Student: The target is a PilT domain protein from Cytophagales, possibly just one domain of it: MITVTKPALLCDTGLLSRVFLAKSPFLEAYQTAIEQFQETISTAVFIELQHWLLIQRGLAMPISRAEYDRHRKRLDNYIVLNSDGVSEQALGVARRWPDTGVGDAYTIGTALVFDVPVFTLNPKHFERVKGITLYRPDNYQELLQSTKRT

The starting design is a 66-residue minibinder: SEAEFNQIIMILTALANRSDRPLRRRIERRIREIRNDPGMTLEEAIAIGDEVVQEFQQFAERRRRQ

Here is the predicted structure of the unmutated complex.
Amino acid sequence: MITVTKPALLCDTGLLSRVFLAKSPFLEAYQTAIEQFQETISTAVFIELQHWLLIQRGLAMPISRAEYDRHRKRLDNYIVLNSDGVSEQALGVARRWPDTGVGDAYTIGTALVFDVPVFTLNPKHFERVKGITLYRPDNYQELLQSTKRT
Amino acid sequence: SEAEFNQIIMILTALANRSDRPLRRRIERRIREIRNDPGMTLEEAIAIGDEVVQEFQQFAERRRRQ
């Protein structure tokens, strides 16, 4: 649900793919976050999630058609933050830290341009960048440990 | 509350960018209304934002059915 009264929170693919699959404890942490924030994504995350959904339909044990349609509807209604300056900021990140993947660099660039906090399950590449603020729920360490199992 | 107005404008701009030309032009007009009215209250800006959100969701639903 889109609301204009909540501050924006930039969510990445690692978080949202787990949320789409309803995985605990990621789903619950996400639900808590969107009570306070309007979820947003970068253009890179939008493309990654679209591609990820196609992969989920092509698996040997695919998600149902109804599940796919729900997620596609959700993606069609996402707030996608984009601006002319995003790619320039992403390039700056990638040049300074070459181990940053293109998707992460683009999401970092988006967060810098729009000055919005980031909810990510892979904070290493984000927290080193000056100007980036991470959203850290109370159980953030539990979330990070759970990511290692998946 | 300048930050709150800027937040509303940011959301509406993102919706405009994902809209067809007629809807985009309407949303851009609403953004200018918010920016250019020094007497606009936050409650009025929120109401405009809610109207735009509803229009965008109807647009997105129509696009998906095609």

Where do they meet?

Tutor: The site takes in the target's N-terminal stretch, I2 to A8, its loop from Y78 to N82, and helical residues including F46, K73, D76, N77 and F114. On binder helix 1, Q7 hydrogen-bonds to the backbone of target K6, while I8, M10, I11 and L15 cover nonpolar side chains. Binder R18 lies against target F46 and V80 and bonds to the backbone of target L75, D76 and Y78. On binder helix 3, I46, V53 and R64 meet target T5, I2 and K73, respectively. These structures and all effects on binding are a prediction model's presumably reasonable guesses, not measurements.

Student: With the start as our working design, what does I46V/A60Q do?

Tutor: It scores about level, so the working design stays. On helix 3, valine rests on target T5 as isoleucine does. Binder A60 only grazes target D76 and N77, whereas glutamine lies against D76 and bonds to its backbone. An added hydrogen bond does not guarantee a gain.

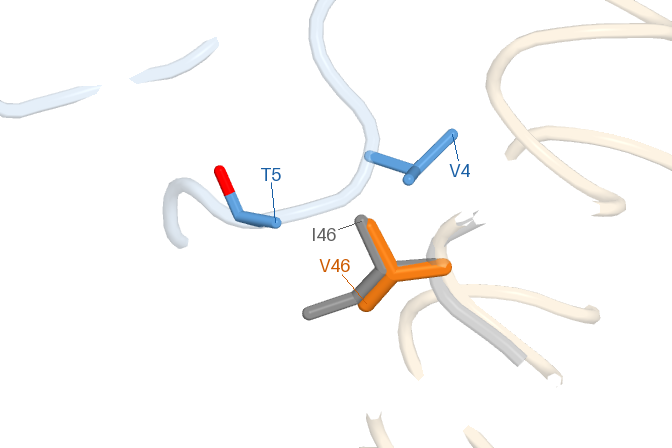
Binder I46V beside target V4 and T5, with the old side chain gray, the new one orange and target residues blue. These views use one predicted model apiece and draw its polar contacts as dashes; the description keeps to bonds found in a majority of the models.

Student: What about M10F/A60Y?

Tutor: That mutant scores far below the working design. Binder M10 normally sits against target L81 and F114, but the mutant has no reliably predicted placement. A rigid ring may fit less well than flexible methionine, though the bulky tyrosine at binder position 60 could also be responsible.

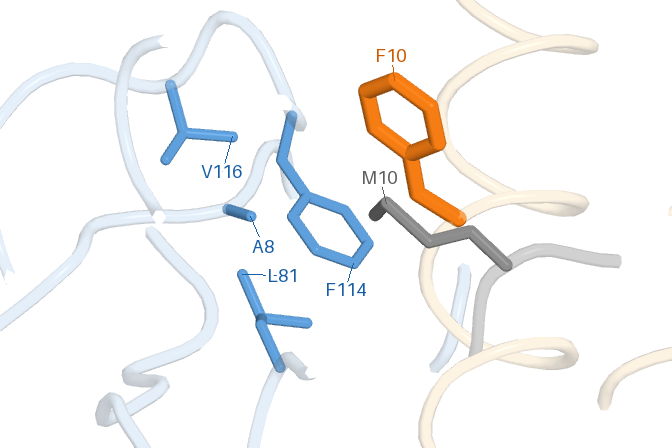
Binder M10F with target A8, L81, F114 and V116.

Student: And V53M/E61W, both on helix 3?

Tutor: It scores far below. In the working design, V53 touches target I2 and E61 just brushes target K73. Both replacements add bulk, but the mutant's docking is too uncertain to show whether crowding is the cause.

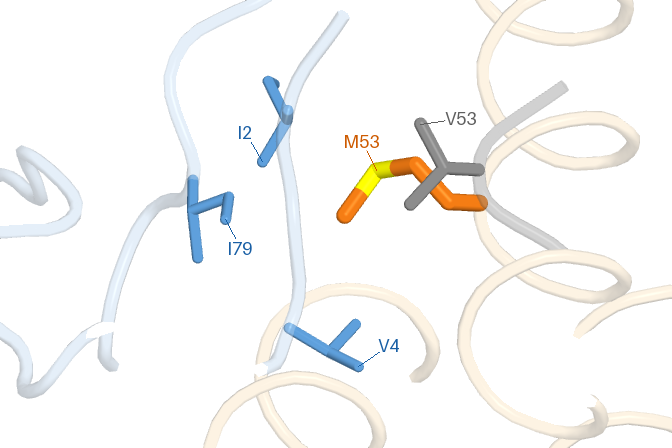
Binder V53M near target I2, V4 and I79.

Student: How does I8M/I46F fare?

Tutor: It scores below the working design. Binder positions 8 and 46 still meet target V4 and T5, and binder I11 gains contact with target Q38, but binder Q7 loses its bond to the backbone of target K6. Perhaps the new side chains shift how the target's N-terminal stretch sits.

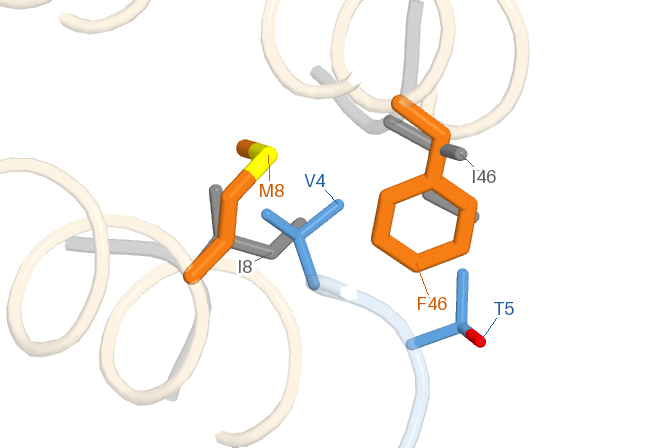
Binder I46F and I8M with target V4 and T5.

Student: What happens with Q7N/R25E/F56W?

Tutor: This one scores above and becomes the working design. Binder Q7 touches target P7 and bonds to the backbone of target K6, while the shorter N7 bonds to the backbone of target V4, K6 and A8. An amide both donates and accepts hydrogen bonds, which suits exposed backbone. On helix 3, F56 only skims the surface, whereas the broader W56 settles against target I2 and N77. Position 25, on binder helix 2, has no lasting target contact either way. N7 and W56 are plausible contributors, but no replacement is tested alone.

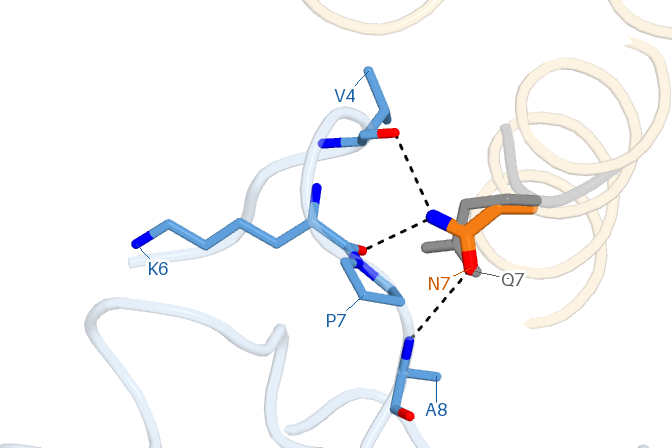
Binder Q7N with target V4, K6, P7 and A8.

Student: From there, what does M10L/A14D give?

Tutor: It scores far below, with no dependable placement. Binder M10 now contacts target L81, F114 and V116, and binder A14 sits close to target I79, V80 and L81. Aspartate would put a charge beside those nonpolar residues, which is usually costly, and branched leucine may not fit methionine's space. Both explanations are inferences.

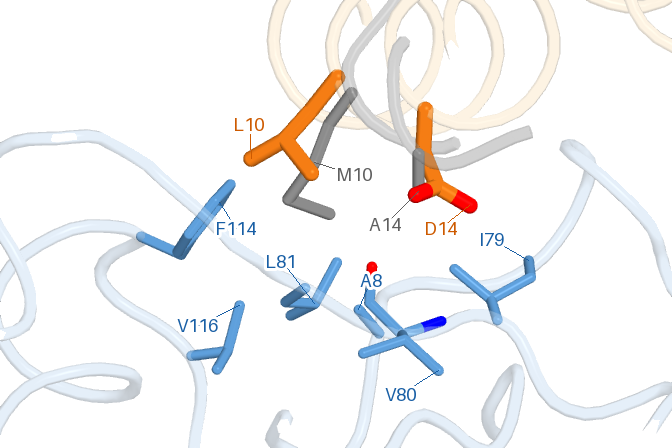
Binder M10L and A14D with target A8, I79, V80, L81, F114 and V116.

Student: And N17Q/Q57L?

Tutor: The mutant scores above the working design, and both replacements carry forward. On helix 1, N17 hardly reaches target N82, while glutamine, a methylene longer, hydrogen-bonds to its backbone. Binder position 57 only brushes target I2 and N77 before and after, so the contacts don't explain any contribution from leucine.

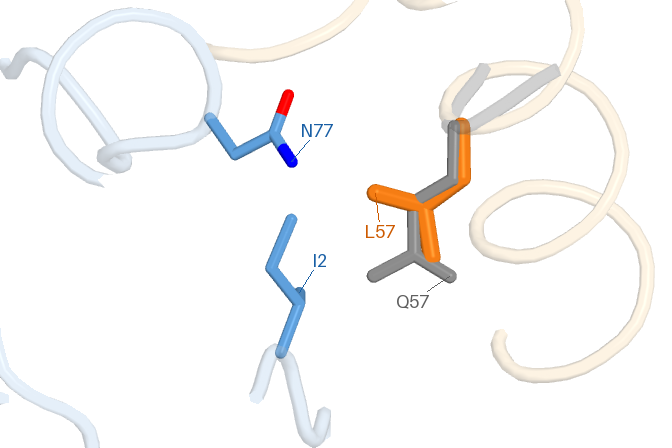
Binder Q57L near target I2 and N77.

Student: What comes of M10Y/V53W?

Tutor: It scores far below. Large rings replace the methionine on target L81, F114 and V116 and the valine on target I2, and no trustworthy docking results. These spots may have little spare room, although neither binder position is changed alone.

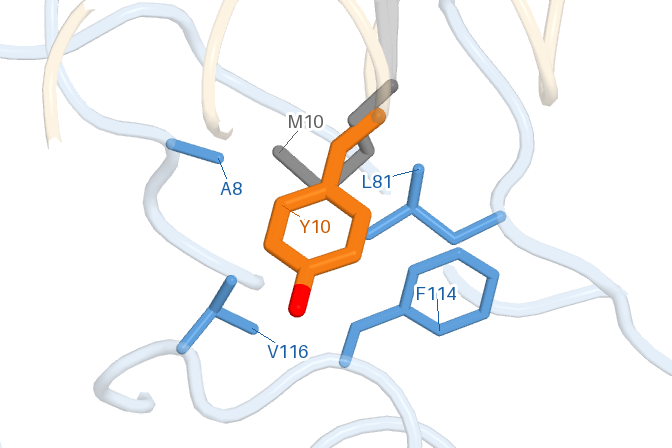
Binder M10Y with target A8, L81, F114 and V116.

Student: How about W56F/A60R?

Tutor: This scores below the working design. Binder R60 forms a salt bridge with target D76, which alanine cannot, but F56 keeps only target I2 and gives up target N77. Binder I11 also gains target Q38, while binder L15 loses target I79. The charge pair apparently doesn't make up for the other changes.

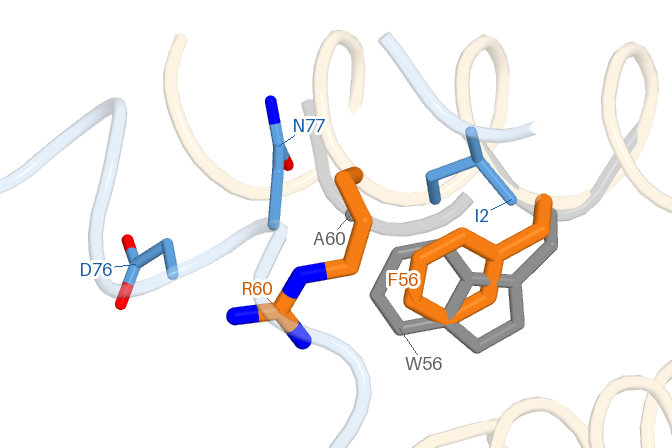
Binder W56F and A60R with target I2, D76 and N77.

Student: And W56V/E61D?

Tutor: That scores far below. Neither new side chain keeps a stable hold on the target. Binder E61 only grazes target K73 to begin with, whereas W56 spans target I2 and N77, so losing the broad ring seems the likelier cause.

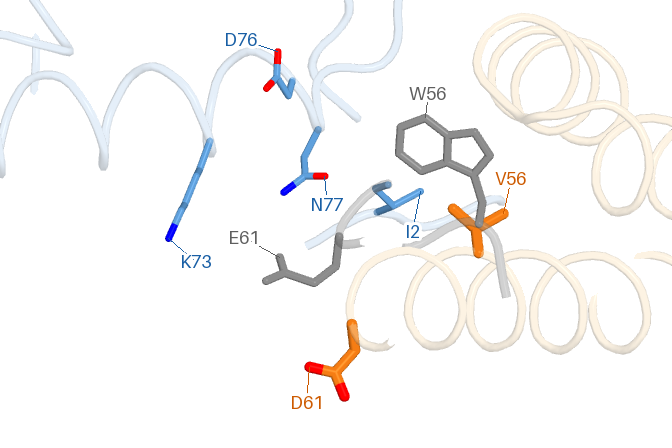
Binder W56V and E61D with target I2, K73, D76 and N77.

Student: What does I8Y/L57I do?

Tutor: It scores far below the working design. Binder I8 normally rests on target V4, and L57 lies at the edge of target I2 and N77. Tyrosine is bulkier than isoleucine, and isoleucine favors helices less than leucine does, but without a reliable placement the cause stays open.

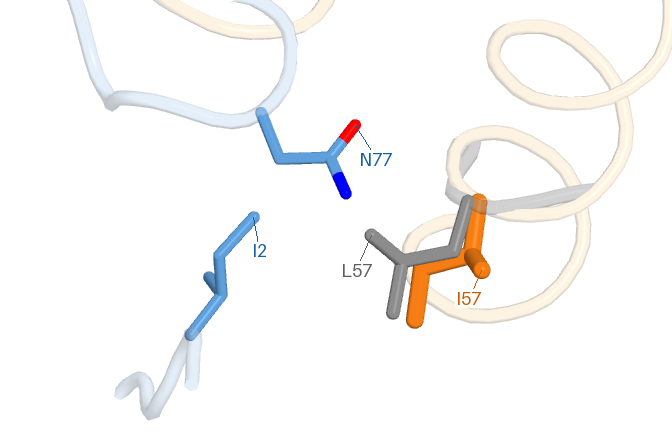
Binder L57I, laid onto the earlier design's pose, near target I2 and N77.

Student: What about N7E/D50S?

Tutor: The mutant scores far below, and its position on the target is uncertain. Binder N7 bonds to the backbone of target V4 and K6 in the working design, while D50 scarcely meets target V4. Glutamate is charged and cannot donate hydrogen bonds to backbone carbonyls as asparagine and glutamine can. That may be the problem, though serine could contribute.

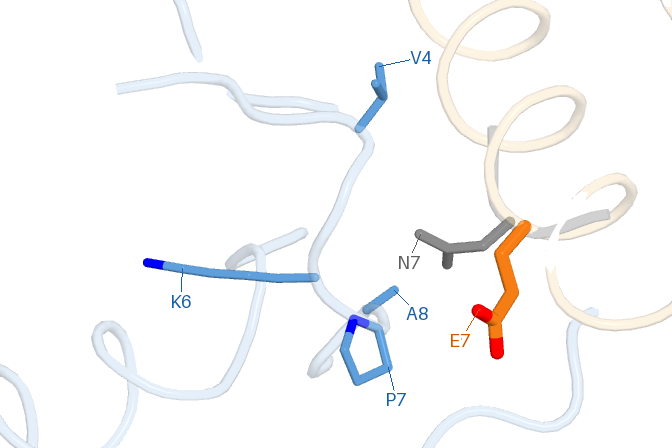
Binder N7E, laid onto the earlier design's pose, with target V4, K6, P7 and A8.

Student: How does I11V/Q17V/R64A compare?

Tutor: It scores far below. Binder I11 bridges target V4 and I79, but valine reaches only V4. Binder V17 cannot make glutamine's bond to target N82, A64 loses arginine's contact with target K73, and M10 slips off target V116. With losses spread so widely, no single replacement can take the blame.

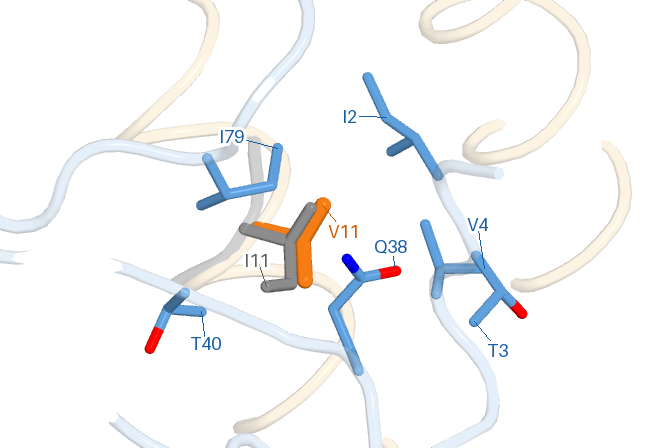
Binder I11V with target I2, T3, V4, Q38, T40 and I79.

Student: And I8V/E61M?

Tutor: This mutant scores far below the working design. Binder V8 still touches target V4, and M61 loses only glutamate's faint contact with target K73. Thinner packing or a lost charge attraction might matter, but the contacts don't account for so large a drop.

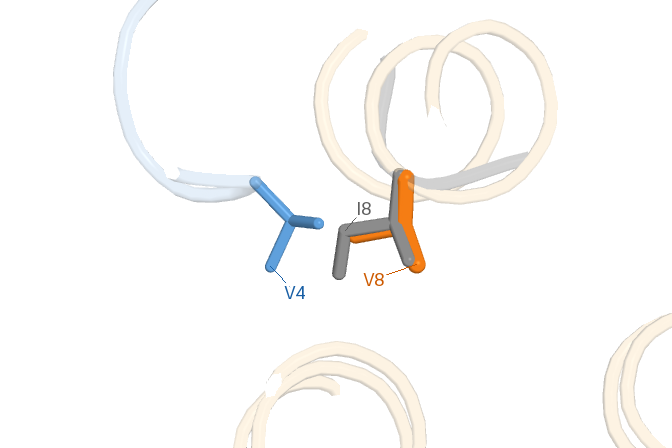
Binder I8V beside target V4.

Student: What happens with A60Q/R64H?

Tutor: It scores above and becomes the working design. Where binder A60 hardly meets target N77, glutamine hydrogen-bonds to it and to the backbone of target D76. Binder R64 holds a positive charge close to target K73, which is also positive. Histidine, usually neutral, keeps that packing and also touches and bonds to target D76, although binder L15 loses target I79. Since A60Q brings no gain alongside I46V in the starting design, the benefit may come from histidine, the pairing or the changed surroundings.

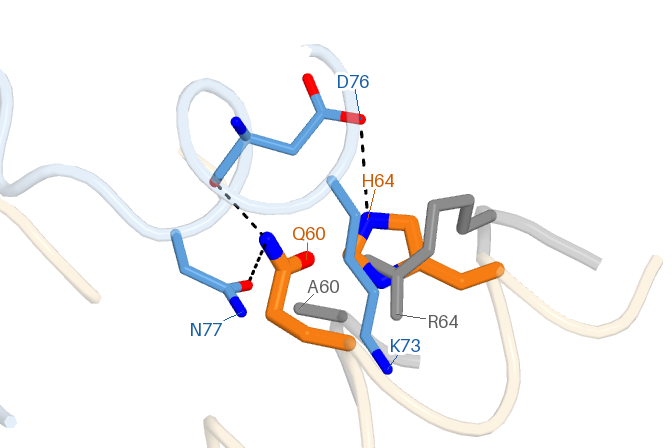
Binder R64H and A60Q with target K73, D76 and N77.

Student: What does L12Y/L57I give?

Tutor: It scores far below. On helix 1, Y12 rests against target V4, which leucine only grazes, while on helix 3, I57 loses the light contact with target I2 and N77. Both mutants containing L57I fall sharply, which casts suspicion on it, but each also brings a tyrosine into helix 1.

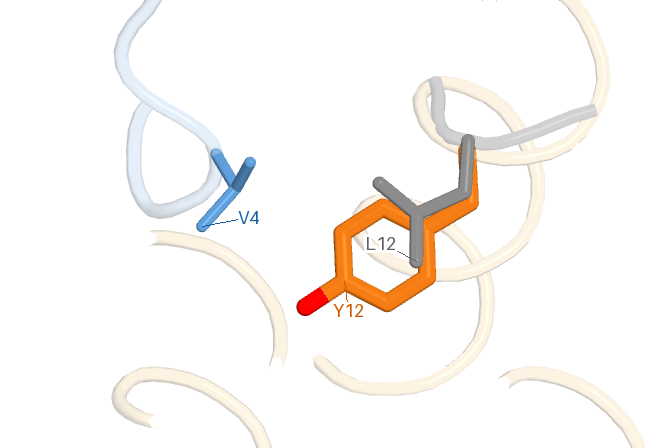
Binder L12Y beside target V4.

Student: How about W56Q/Q60H?

Tutor: That scores far below the working design. Binder Q56 retains none of tryptophan's packing against target I2 and N77, and H60 merely brushes target D76 and N77, without glutamine's hydrogen bonds. Binder L15 regains target I79, but that apparently cannot offset the losses on helix 3.

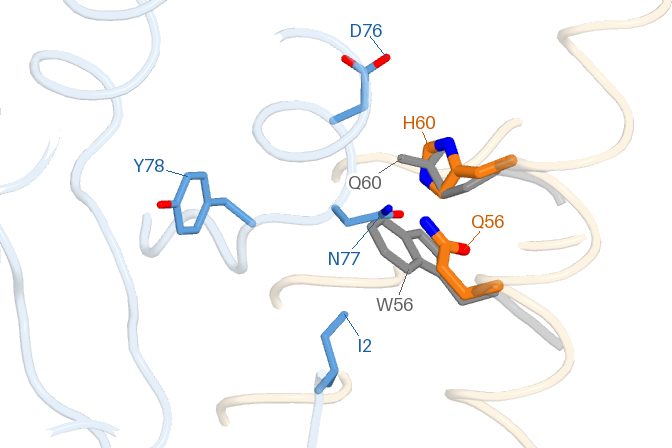
Binder Q60H and W56Q with target I2, D76, N77 and Y78.

Student: And R18L/H64T?

Tutor: The mutant scores far below. Binder R18 lies against target F46 and V80 and bonds to the backbone of target D76 and Y78, a role suited to a long side chain tipped with hydrogen-bond donors. Leucine keeps only target V80. Binder T64 hardly reaches target K73 and D76 and lacks histidine's bond. Both replacements remove bonds around target D76, which plausibly explains the drop.

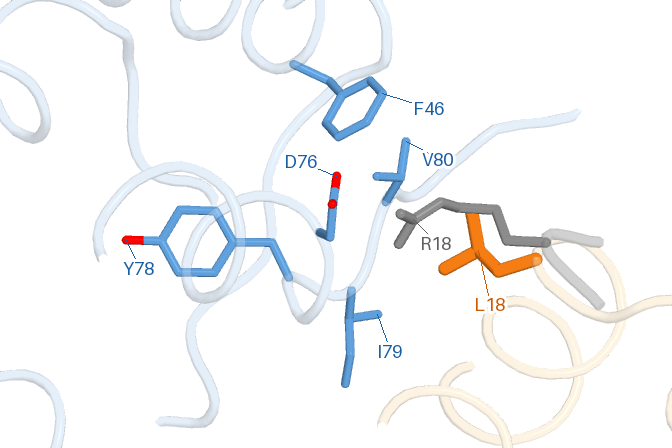
Binder R18L with target F46, D76, Y78, I79 and V80.

Student: What does R18Y/Q60W do?

Tutor: It scores far below the working design and has no dependable docking. The rings probably cannot reproduce the bonds from binder R18 and Q60 to target D76, N77 and Y78, but there are no reliable new contacts to check that against.

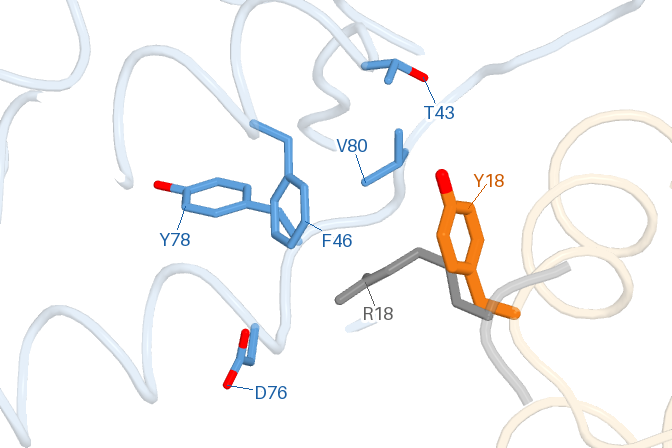
Binder R18Y with target T43, F46, D76, Y78 and V80.

Student: Which design is best overall?

Tutor: The one carrying Q7N/N17Q/R25E/F56W/Q57L/A60Q/R64H. It scores far above the start, and its interface is predicted with confidence.

Its sequence is: SEAEFNNIIMILTALAQRSDRPLRERIERRIREIRNDPGMTLEEAIAIGDEVVQEWLQFQERRHRQ

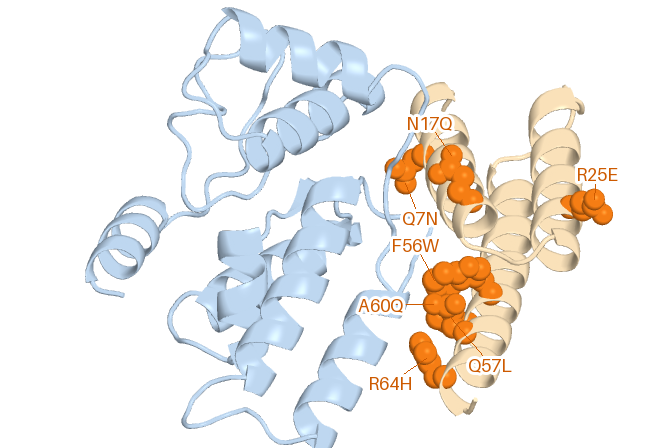
The whole final complex, with the target pale blue, the binder pale orange and side chains that differ from the start as orange spheres.

Student: So what does this target want from a binder?

Tutor: The predictions favor closely fitted nonpolar side chains flanked by hydrogen bonds to the target's backbone. On binder helix 1, that means isoleucines at 8 and 11 over target V4, with I11 also reaching target I79, and a flexible M10 against target L81, F114 and V116. Around them, they favor a short amide at binder position 7 for the backbone of target V4 and K6, a longer amide at 17 for that of target N82, and arginine at 18 for that of target D76 and Y78.

On binder helix 3, they favor isoleucine or valine at 46 on target T5, a compact V53 on target I2, and a broad W56 across target I2 and N77. Binder Q60 and H64 supply hydrogen bonds around target D76 and N77 without setting a full positive charge beside target K73.

They disfavor mutants with rings at binder position 10, extra bulk at 53, acids at 7 or 14, isoleucine at 57, or smaller side chains at 8, 11, 18 or 56. Every mutant combines replacements, so these preferences for single positions remain inferences about predicted binding.